# Side-chain recognition at a Panacea domain

A phenylalanine sits in a loop of the antitoxin SocA-like Panacea domain-containing protein, directly after two asparagines, in a region that also holds tryptophans and basic residues. This protein was the target for a ranked series of variants of a 94-residue helical minibinder.

Target sequence: MAELRDIIAHILKTYPTRYDMSNARLTKLVYLSDWRHCLRTNSQISNIKWFFNNFGPFVWDIKDTAKENPHIFELETTTNMYGDQKTIFILNSKDYSPRLSEEEMKSIDHVINETKNLNWDQFIRLVYSTFPIASAERYTYIDLIEKAKEYMS

Starting binder sequence: KRRIVRILEDLLENYDLESAKKYSDSKDPEIHVAAFFAYEVFNGLSKGLSKEEILKKIEEAKEFSLDYVSDGMVGVTAESIEDMVEAIREFLKQ

Here is the predicted structure of the unmutated complex.
Amino acid sequence: MAELRDIIAHILKTYPTRYDMSNARLTKLVYLSDWRHCLRTNSQISNIKWFFNNFGPFVWDIKDTAKENPHIFELETTTNMYGDQKTIFILNSKDYSPRLSEEEMKSIDHVINETKNLNWDQFIRLVYSTFPIASAERYTYIDLIEKAKEYMS
Amino acid sequence: KRRIVRILEDLLENYDLESAKKYSDSKDPEIHVAAFFAYEVFNGLSKGLSKEEILKKIEEAKEFSLDYVSDGMVGVTAESIEDMVEAIREFLKQ
Repeated sequence: MAELRDIIAHILKTYPTRYDMSNARLTKLVYLSDWRHCLRTNSQISNIKWFFNNFGPFVWDIKDTAKENPHIFELETTTNMYGDQKTIFILNSKDYSPRLSEEEMKSIDHVINETKNLNWDQFIRLVYSTFPIASAERYTYIDLIEKAKEYMS
Repeated sequence: KRRIVRILEDLLENYDLESAKKYSDSKDPEIHVAAFFAYEVFNGLSKGLSKEEILKKIEEAKEFSLDYVSDGMVGVTAESIEDMVEAIREFLKQ
């Protein structure tokens, strides 16, 4: 199990720089990483208690973690090419070294590689196609370890 | 009034938490988003949150929704989300 700040920092370091890292995208990447790790190891990387809301897997923990670690992260409000505002996550410290196990990094890196070339619609369809989301009721908490057991049985 | 605001106002006036959950499965993006905001109001009220605490939840929901719009969600605009939030502020004033 890893600190959430280290998962976020690794994603920010590794995800292609052509993407602005929104809260929505980052949240889904952490969800997919936890799900991949559950399938591989029967454990989550994070200690997040995932919740299924209107936009899929949802938690405040990721934004809260960035706010709690201003020496590592910056949250910036920016405007896309259509004039819409969004909040993006920026890694402030180039020298920050995330503390992740080799197995945890493998799970995260797999997700980055599978998603880096998807457009937004493809990315969201991938998230909704995962067994925990496809099999859960909206507005419930999702136990990814139990979902991995169910999926593989 | 924008359609999404009329939907939100109808949900707040004539429906409840379970209906907001139900309409959150709508394929209509305006109904889907309005139901999300109605859910946050109803859920906050059911938990006994103050008006200020509910508005804080609504500001967080706004920020999250704006991220989705800017990342490519179609059928809902940033301006329409802002108008919904203002309608919620008015609703909570009574």

Every structure and every effect on binding described here came from computation, not from experiment. Each trial mutated the best binder so far, called the incumbent, and was judged against it. The first incumbent, the starting design, could not be placed on the target with confidence.

## 1. Leucine 66 to glutamate

Leucine 66 to glutamate was tried, and predicted binding dropped. The mutation put a charge in place of a hydrophobic side chain in the binder's fourth helix. Neither version had a reliable binding geometry, so no contact explained the decline.

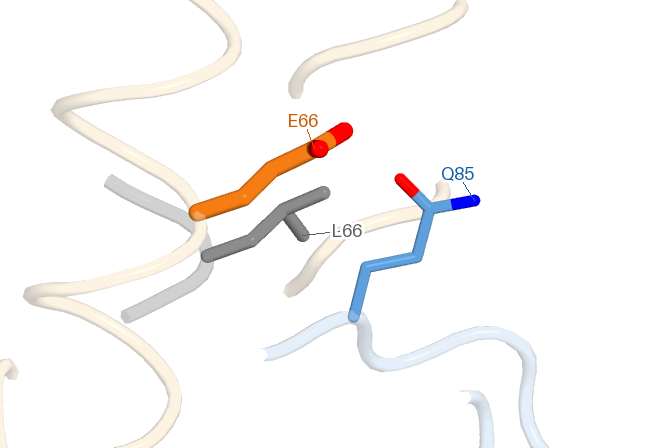
Leucine 66 to glutamate near target Gln85, with the old side chain gray, the new one orange and the target residue blue. The close-ups each come from a single predicted structure, whose polar contacts are dashed; the discussion ignores those that don't recur across predictions.

## 2. Serine 24 to isoleucine and phenylalanine 36 to leucine

Serine 24 to isoleucine, paired with phenylalanine 36 to leucine, appeared detrimental to modelled binding. The binder's second helix lost a hydroxyl and its third an aromatic ring. The complex remained uncertain, and the effects of the two mutations could not be separated.

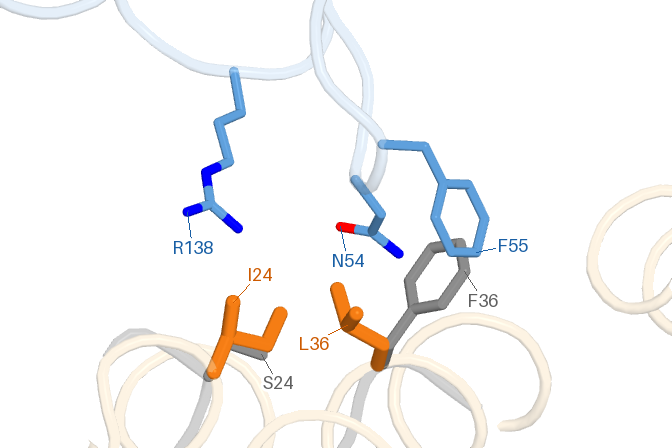
Serine 24 to isoleucine and phenylalanine 36 to leucine near target Asn54, Phe55 and Arg138, with the old binder laid onto the new pose.

## 3. Phenylalanine 36 to arginine

When the binder took on phenylalanine 36 to arginine, its engagement was predicted to be impaired. Both variants lacking this third-helix ring had now fared worse, hinting that it was useful, although no dependable pose showed why.

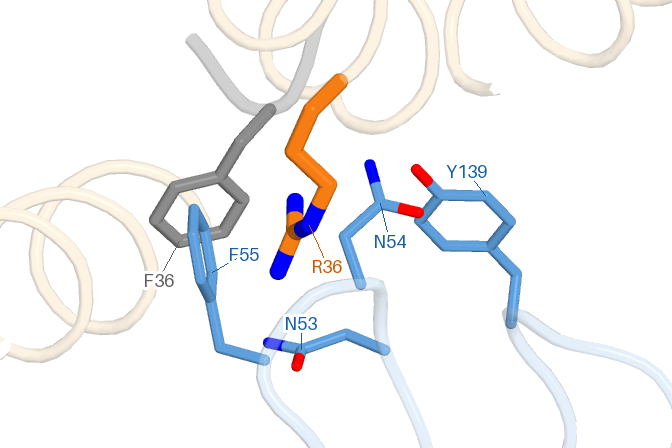
Phenylalanine 36 to arginine beside target Asn53, Asn54, Phe55 and Tyr139.

## 4. Histidine 32 to arginine and methionine 73 to glycine

Histidine 32 to arginine was tried with methionine 73 to glycine; computed binding fell. One mutation placed a long cation on the binder's third helix, and the other stripped a loop residue of its side chain. With the binder's placement still unresolved, the cause stayed open.

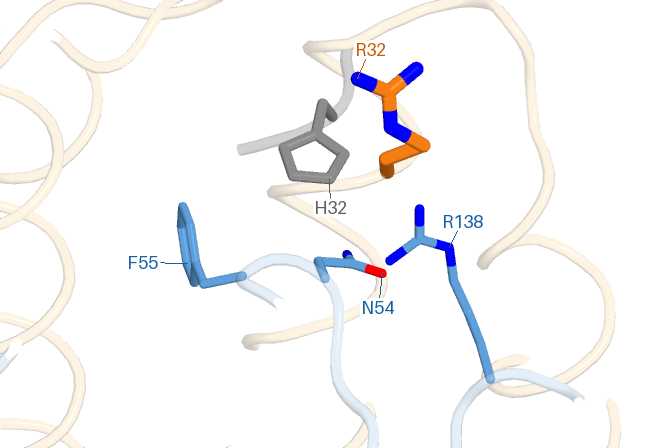
Histidine 32 to arginine near target Asn54, Phe55 and Arg138.

## 5. Aspartate 71 to glutamate

Aspartate 71 to glutamate appeared highly beneficial to predicted binding. Where the aspartate design had offered no trustworthy contacts, a defined complex emerged. From the binder's fourth helix, Glu71 hydrogen-bonded to target Ser22, formed a salt bridge with target Arg25, and lay against both that arginine and target Trp120.

Since the charge was unchanged, reach was the likely explanation: one extra methylene could carry the carboxylate to its partners while offering more nonpolar surface to the tryptophan. This variant became the incumbent.

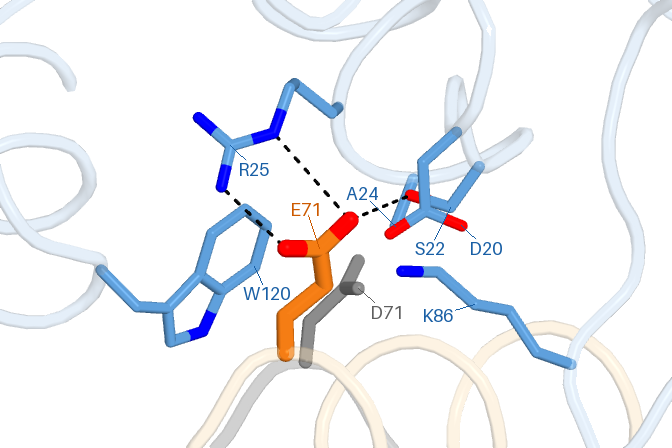
Aspartate 71 to glutamate among target residues including Ser22, Arg25 and Trp120.

## 6. Glutamate 60 to lysine

With glutamate 60 to lysine, engagement was expected to be roughly preserved. Glu60, in the binder's fourth helix, had rested against target Trp60 and hydrogen-bonded to it. Lysine kept the packing and exchanged the hydrogen bond for a salt bridge to target Asp64, while binder Glu63 stopped packing against target Lys63. Gains and losses plausibly cancelled, and the mutation was not retained.

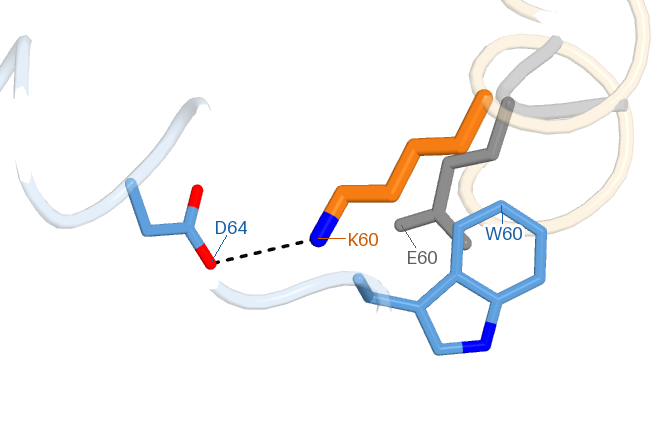
Glutamate 60 to lysine beside target Trp60 and Asp64.

## 7. Phenylalanine 64 to isoleucine and valine 74 to threonine

Phenylalanine 64 to isoleucine was tried with valine 74 to threonine, and modelled binding rose sharply. On the binder's fourth helix, Phe64 had contacted target Asn23, Ala24, Thr27, Phe55 and Phe58. Ile64 met a wholly aromatic set, target Phe55, Phe58 and Trp60. Binder Val33 also reached Phe55, and binder His32 traded a backbone hydrogen bond with target Asn54 for one to its side chain.

The smaller, branched residue may have let the helices seat better around Phe55. Binder loop position 74 made no lasting target contact in either form, but its contribution was not tested alone. Both mutations passed into the incumbent.

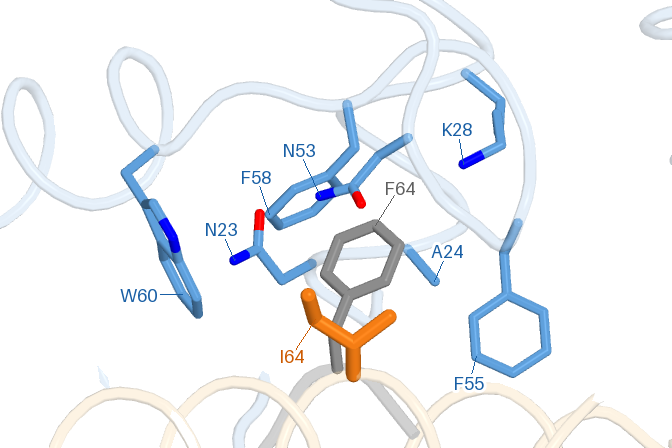
Phenylalanine 64 to isoleucine among target residues including Asn23, Ala24, Phe55, Phe58 and Trp60.

## 8. Serine 65 to isoleucine and glutamate 71 to phenylalanine

Serine 65 to isoleucine, together with glutamate 71 to phenylalanine, appeared severely detrimental to computed binding. In the binder's fourth helix, Phe71 still touched target Trp120 but could supply neither the hydrogen bond to target Ser22 nor the salt bridge to Arg25. Ile65, like serine, lay against target Phe55.

Elsewhere, binder His32, Val33 and Glu63 lost interactions with target Asn54, Phe55 and Trp60, respectively. Missing polar partners, added bulk or both could have been responsible.

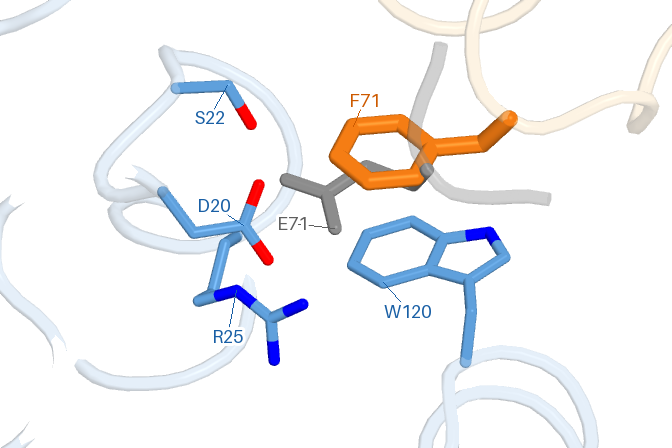
Glutamate 71 to phenylalanine near target Asp20, Ser22, Arg25 and Trp120.

## 9. Tyrosine 39 to isoleucine

Taking on tyrosine 39 to isoleucine was predicted to impair engagement. Both side chains reached target Tyr139 from the binder's third helix. However, binder Ser24 lost its hydrogen bond and packing with Tyr139, and binder His32 exchanged a side-chain bond to target Asn54 for a backbone one. The broad ring probably supported this neighborhood better than a short aliphatic group.

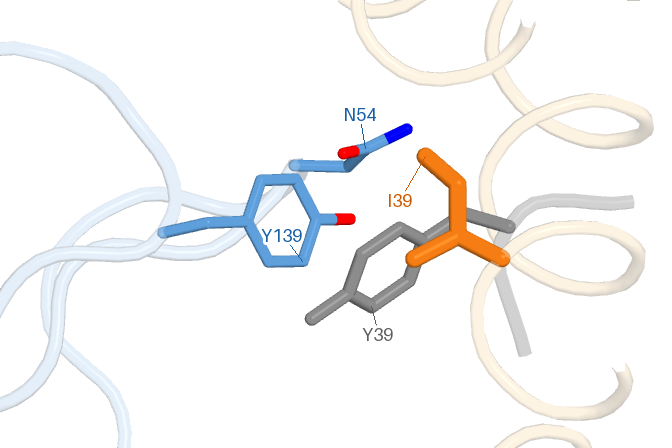
Tyrosine 39 to isoleucine with target Asn54 and Tyr139.

## 10. Aspartate 67 to lysine and glutamate 79 to lysine

Aspartate 67 to lysine was tried with glutamate 79 to lysine; predicted binding dropped steeply, and the binder could no longer be positioned reliably. Its fourth-helix Asp67 had nestled against target Ser22 and Ala24 and hydrogen-bonded to the Ala24 backbone, whereas its fifth-helix Glu79 had only grazed target Asp84.

A lysine side chain cannot accept a hydrogen bond from a backbone amide. That made position 67 the likelier cause, though neither charge reversal was isolated.

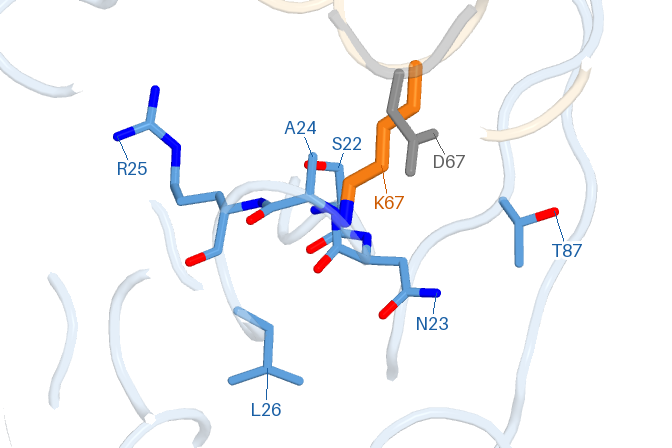
Aspartate 67 to lysine near target Ser22, Asn23, Ala24 and Arg25, with the variant laid onto the earlier design's pose.

## 11. Tyrosine 15 to leucine

Tyrosine 15 to leucine appeared beneficial to modelled binding. Neither residue at this binder loop position consistently touched the target, so the contacts did not explain the gain. An effect on the binder's own fold was possible. Leu15 was carried forward in the new incumbent.

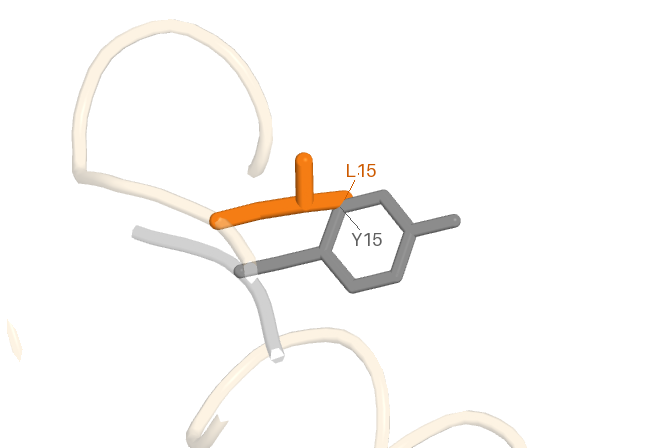
Tyrosine 15 to leucine, with no target residue close enough to be drawn.

## 12. Tyrosine 39 to methionine

With tyrosine 39 to methionine, engagement was expected to be greatly impaired. Methionine maintained contact with target Tyr139, but binder Lys21 lost its own. Binder His32 gave up its packing against target Phe55 and its side-chain bond to target Asn54.

New hydrogen bonds to Asn54, one from binder Ser24 and a backbone bond from His32, did not compensate, nor did contact between binder Ile64 and target Asn23. As with isoleucine, merely touching Tyr139 seemed insufficient to keep the surrounding contacts in place.

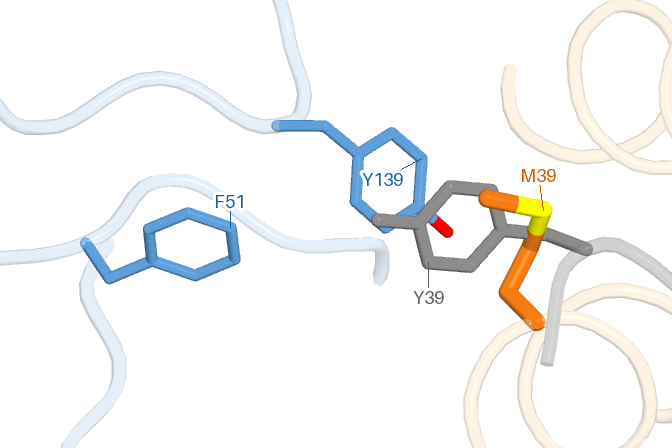
Tyrosine 39 to methionine beside target Phe51 and Tyr139.

## 13. Aspartate 25 to glutamate

Aspartate 25 to glutamate was tried, and computed binding declined. Both acids formed a salt bridge from the binder's second helix to target Arg138, and glutamate added packing against it, so the contacts offered no clear reason. The same lengthening had helped at position 71, but here aspartate already reached its partner, and the extra flexibility may have been a cost.

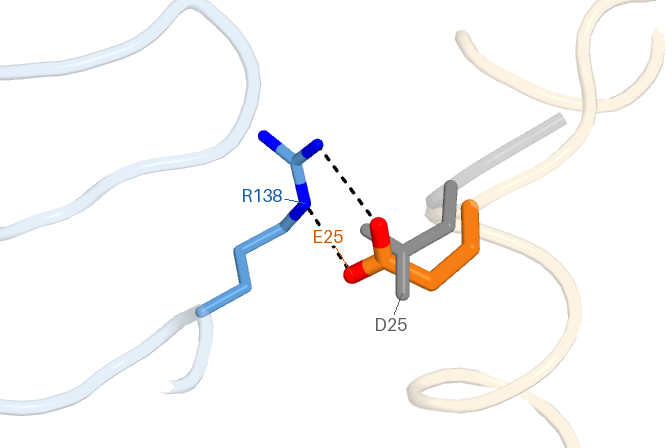
Aspartate 25 to glutamate beside target Arg138.

## 14. Aspartate 67 to asparagine and tyrosine 68 to methionine

Aspartate 67 to asparagine, combined with tyrosine 68 to methionine, appeared strongly detrimental to predicted binding. Binder Asn67 lacked the aspartate's hydrogen bond to the target Ala24 backbone and merely brushed Asn23 and Ala24.

Next along the fourth helix, Tyr68 had packed against target Ala24, Phe55, Trp120 and Ile124 while hydrogen-bonding to target Lys28 and the Phe55 backbone. Methionine kept only the packing with Phe55 and Trp120. Both positions lost directional interactions, and either could have driven the decline.

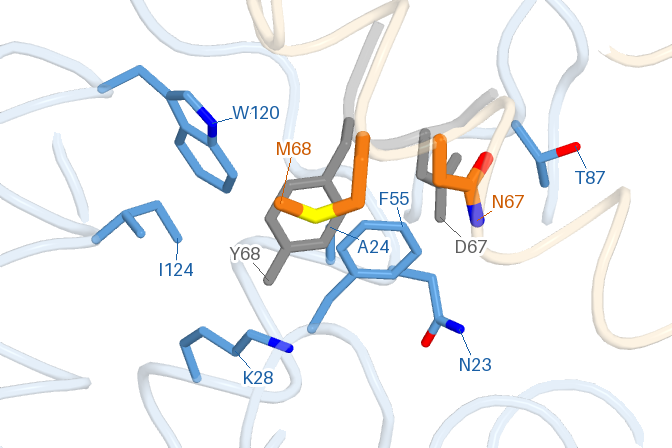
Aspartate 67 to asparagine and tyrosine 68 to methionine among target residues including Ala24, Lys28, Phe55, Trp120 and Ile124.

## 15. Serine 24 to glutamate

When the binder took on serine 24 to glutamate, its modelled engagement was impaired. The second-helix serine had made a backbone hydrogen bond with target Arg138 and had both touched and hydrogen-bonded to target Tyr139. Glutamate bonded to target Asn54 and Tyr139 and lay against these and Arg138, while binder Glu71 gained packing with target Arg25.

However, binder Val33 and Ser65 lost contact with target Phe55, as did binder Phe36 with target Asn53. The longer side chain apparently gained local contacts at the expense of the central fit.

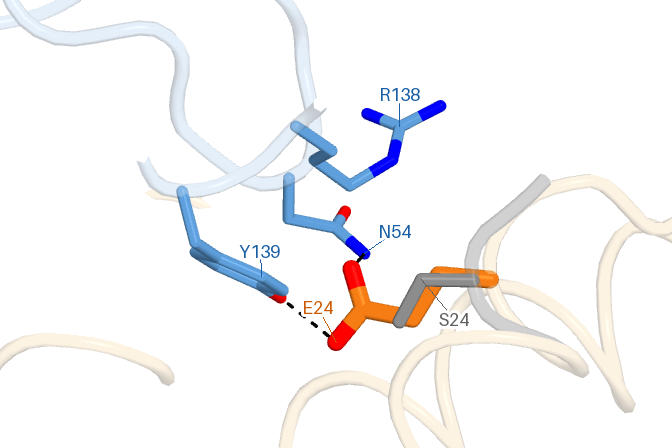
Serine 24 to glutamate with target Asn54, Arg138 and Tyr139.

## 16. Serine 65 to isoleucine

Serine 65 to isoleucine was tried alone; predicted binding fell sharply. Either residue touched target Phe55, but with isoleucine present, binder His32 and Val33 no longer did, and His32 lost its side-chain bond to target Asn54. Alternative hydrogen bonds to Asn54 and a salt bridge from binder Glu60 to target Lys67 did not make up the difference.

The bulkier residue probably crowded its neighbors away from Phe55. This mutation could thus have accounted for much of the loss in trial 8, leaving the separate cost of Phe71 unknown.

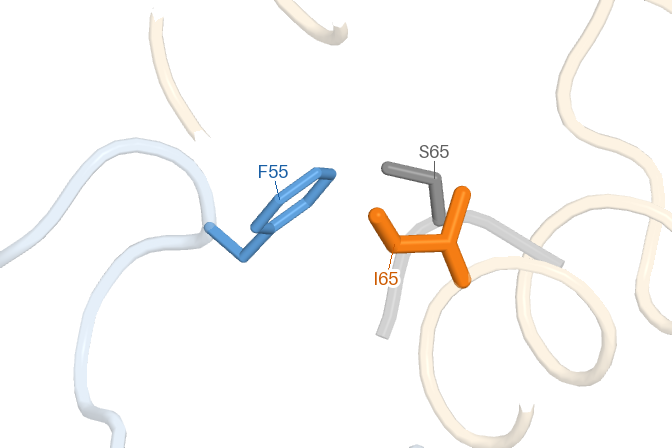
Serine 65 to isoleucine beside target Phe55.

## 17. Glutamate 60 to lysine and valine 69 to alanine

Glutamate 60 to lysine, joined by valine 69 to alanine, appeared highly detrimental to computed binding. Binder Lys60 again kept contact with target Trp60 and paired with target Asp64. On the same helix, Ala69 lost valine's glancing contact with target Asp84.

The binder shifted, gaining contacts with target Trp60, Lys67 and Asn23 but losing the His32 hydrogen bond to target Asn54 and the packing of His32 and Val33 against target Phe55. Lys60 had been about neutral in an earlier incumbent, so suspicion fell on Ala69 or the combination.

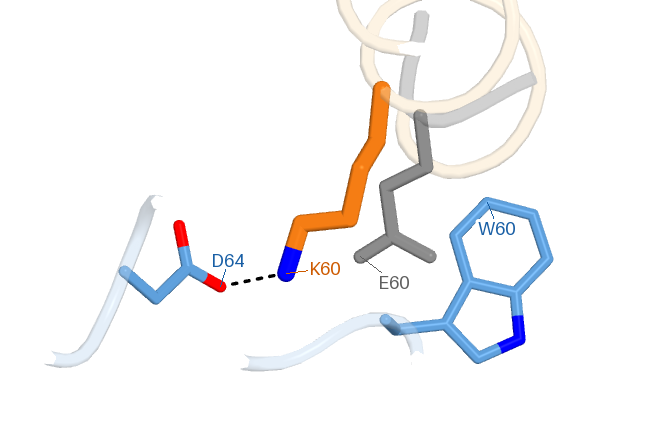
Glutamate 60 to lysine near target Trp60 and Asp64, with the old binder laid onto the new pose.

## The resulting design

The best design was the incumbent from trial 11, which had a confidently modelled interface and ranked far above the start in predicted binding. It carried tyrosine 15 to leucine, phenylalanine 64 to isoleucine, aspartate 71 to glutamate and valine 74 to threonine.

Final binder sequence: KRRIVRILEDLLENLDLESAKKYSDSKDPEIHVAAFFAYEVFNGLSKGLSKEEILKKIEEAKEISLDYVSEGMTGVTAESIEDMVEAIREFLKQ

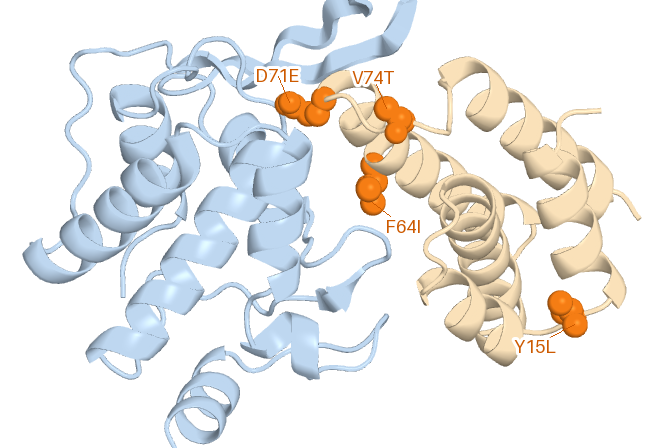
The whole final complex, with the target pale blue, the binder pale orange and side chains that differ from the start as orange spheres.

## What the target asked of a binder

The predictions favored a close fit around target Phe55, supplied by binder His32, Val33, Phe36, Ile64, Ser65, Tyr68 and Met73. The best arrangement had a small residue at 65, a branched aliphatic one at 64 and a histidine at 32 that hydrogen-bonded to target Asn54.

They also favored well-placed polar groups along the binder's fourth helix: aspartate at 67 for the target Ala24 backbone, tyrosine at 68 for packing and a bond to target Lys28, and glutamate at 71 to reach target Ser22 and Arg25. The evidence for positions 32, 64, 67 and 68 came from contacts and paired mutations. Facing target Arg138 and Tyr139, the preferred binder residues were a compact serine at 24, a short acid at 25 and an aromatic tyrosine at 39.

The predictions disfavored added bulk at binder positions 24 and 65, a longer acid at 25, and variants lacking the rings at 36 or 39 or the hydrogen bonds at 67 and 68. New contacts elsewhere repeatedly failed to repay a disturbed fit around target Asn54 and Phe55.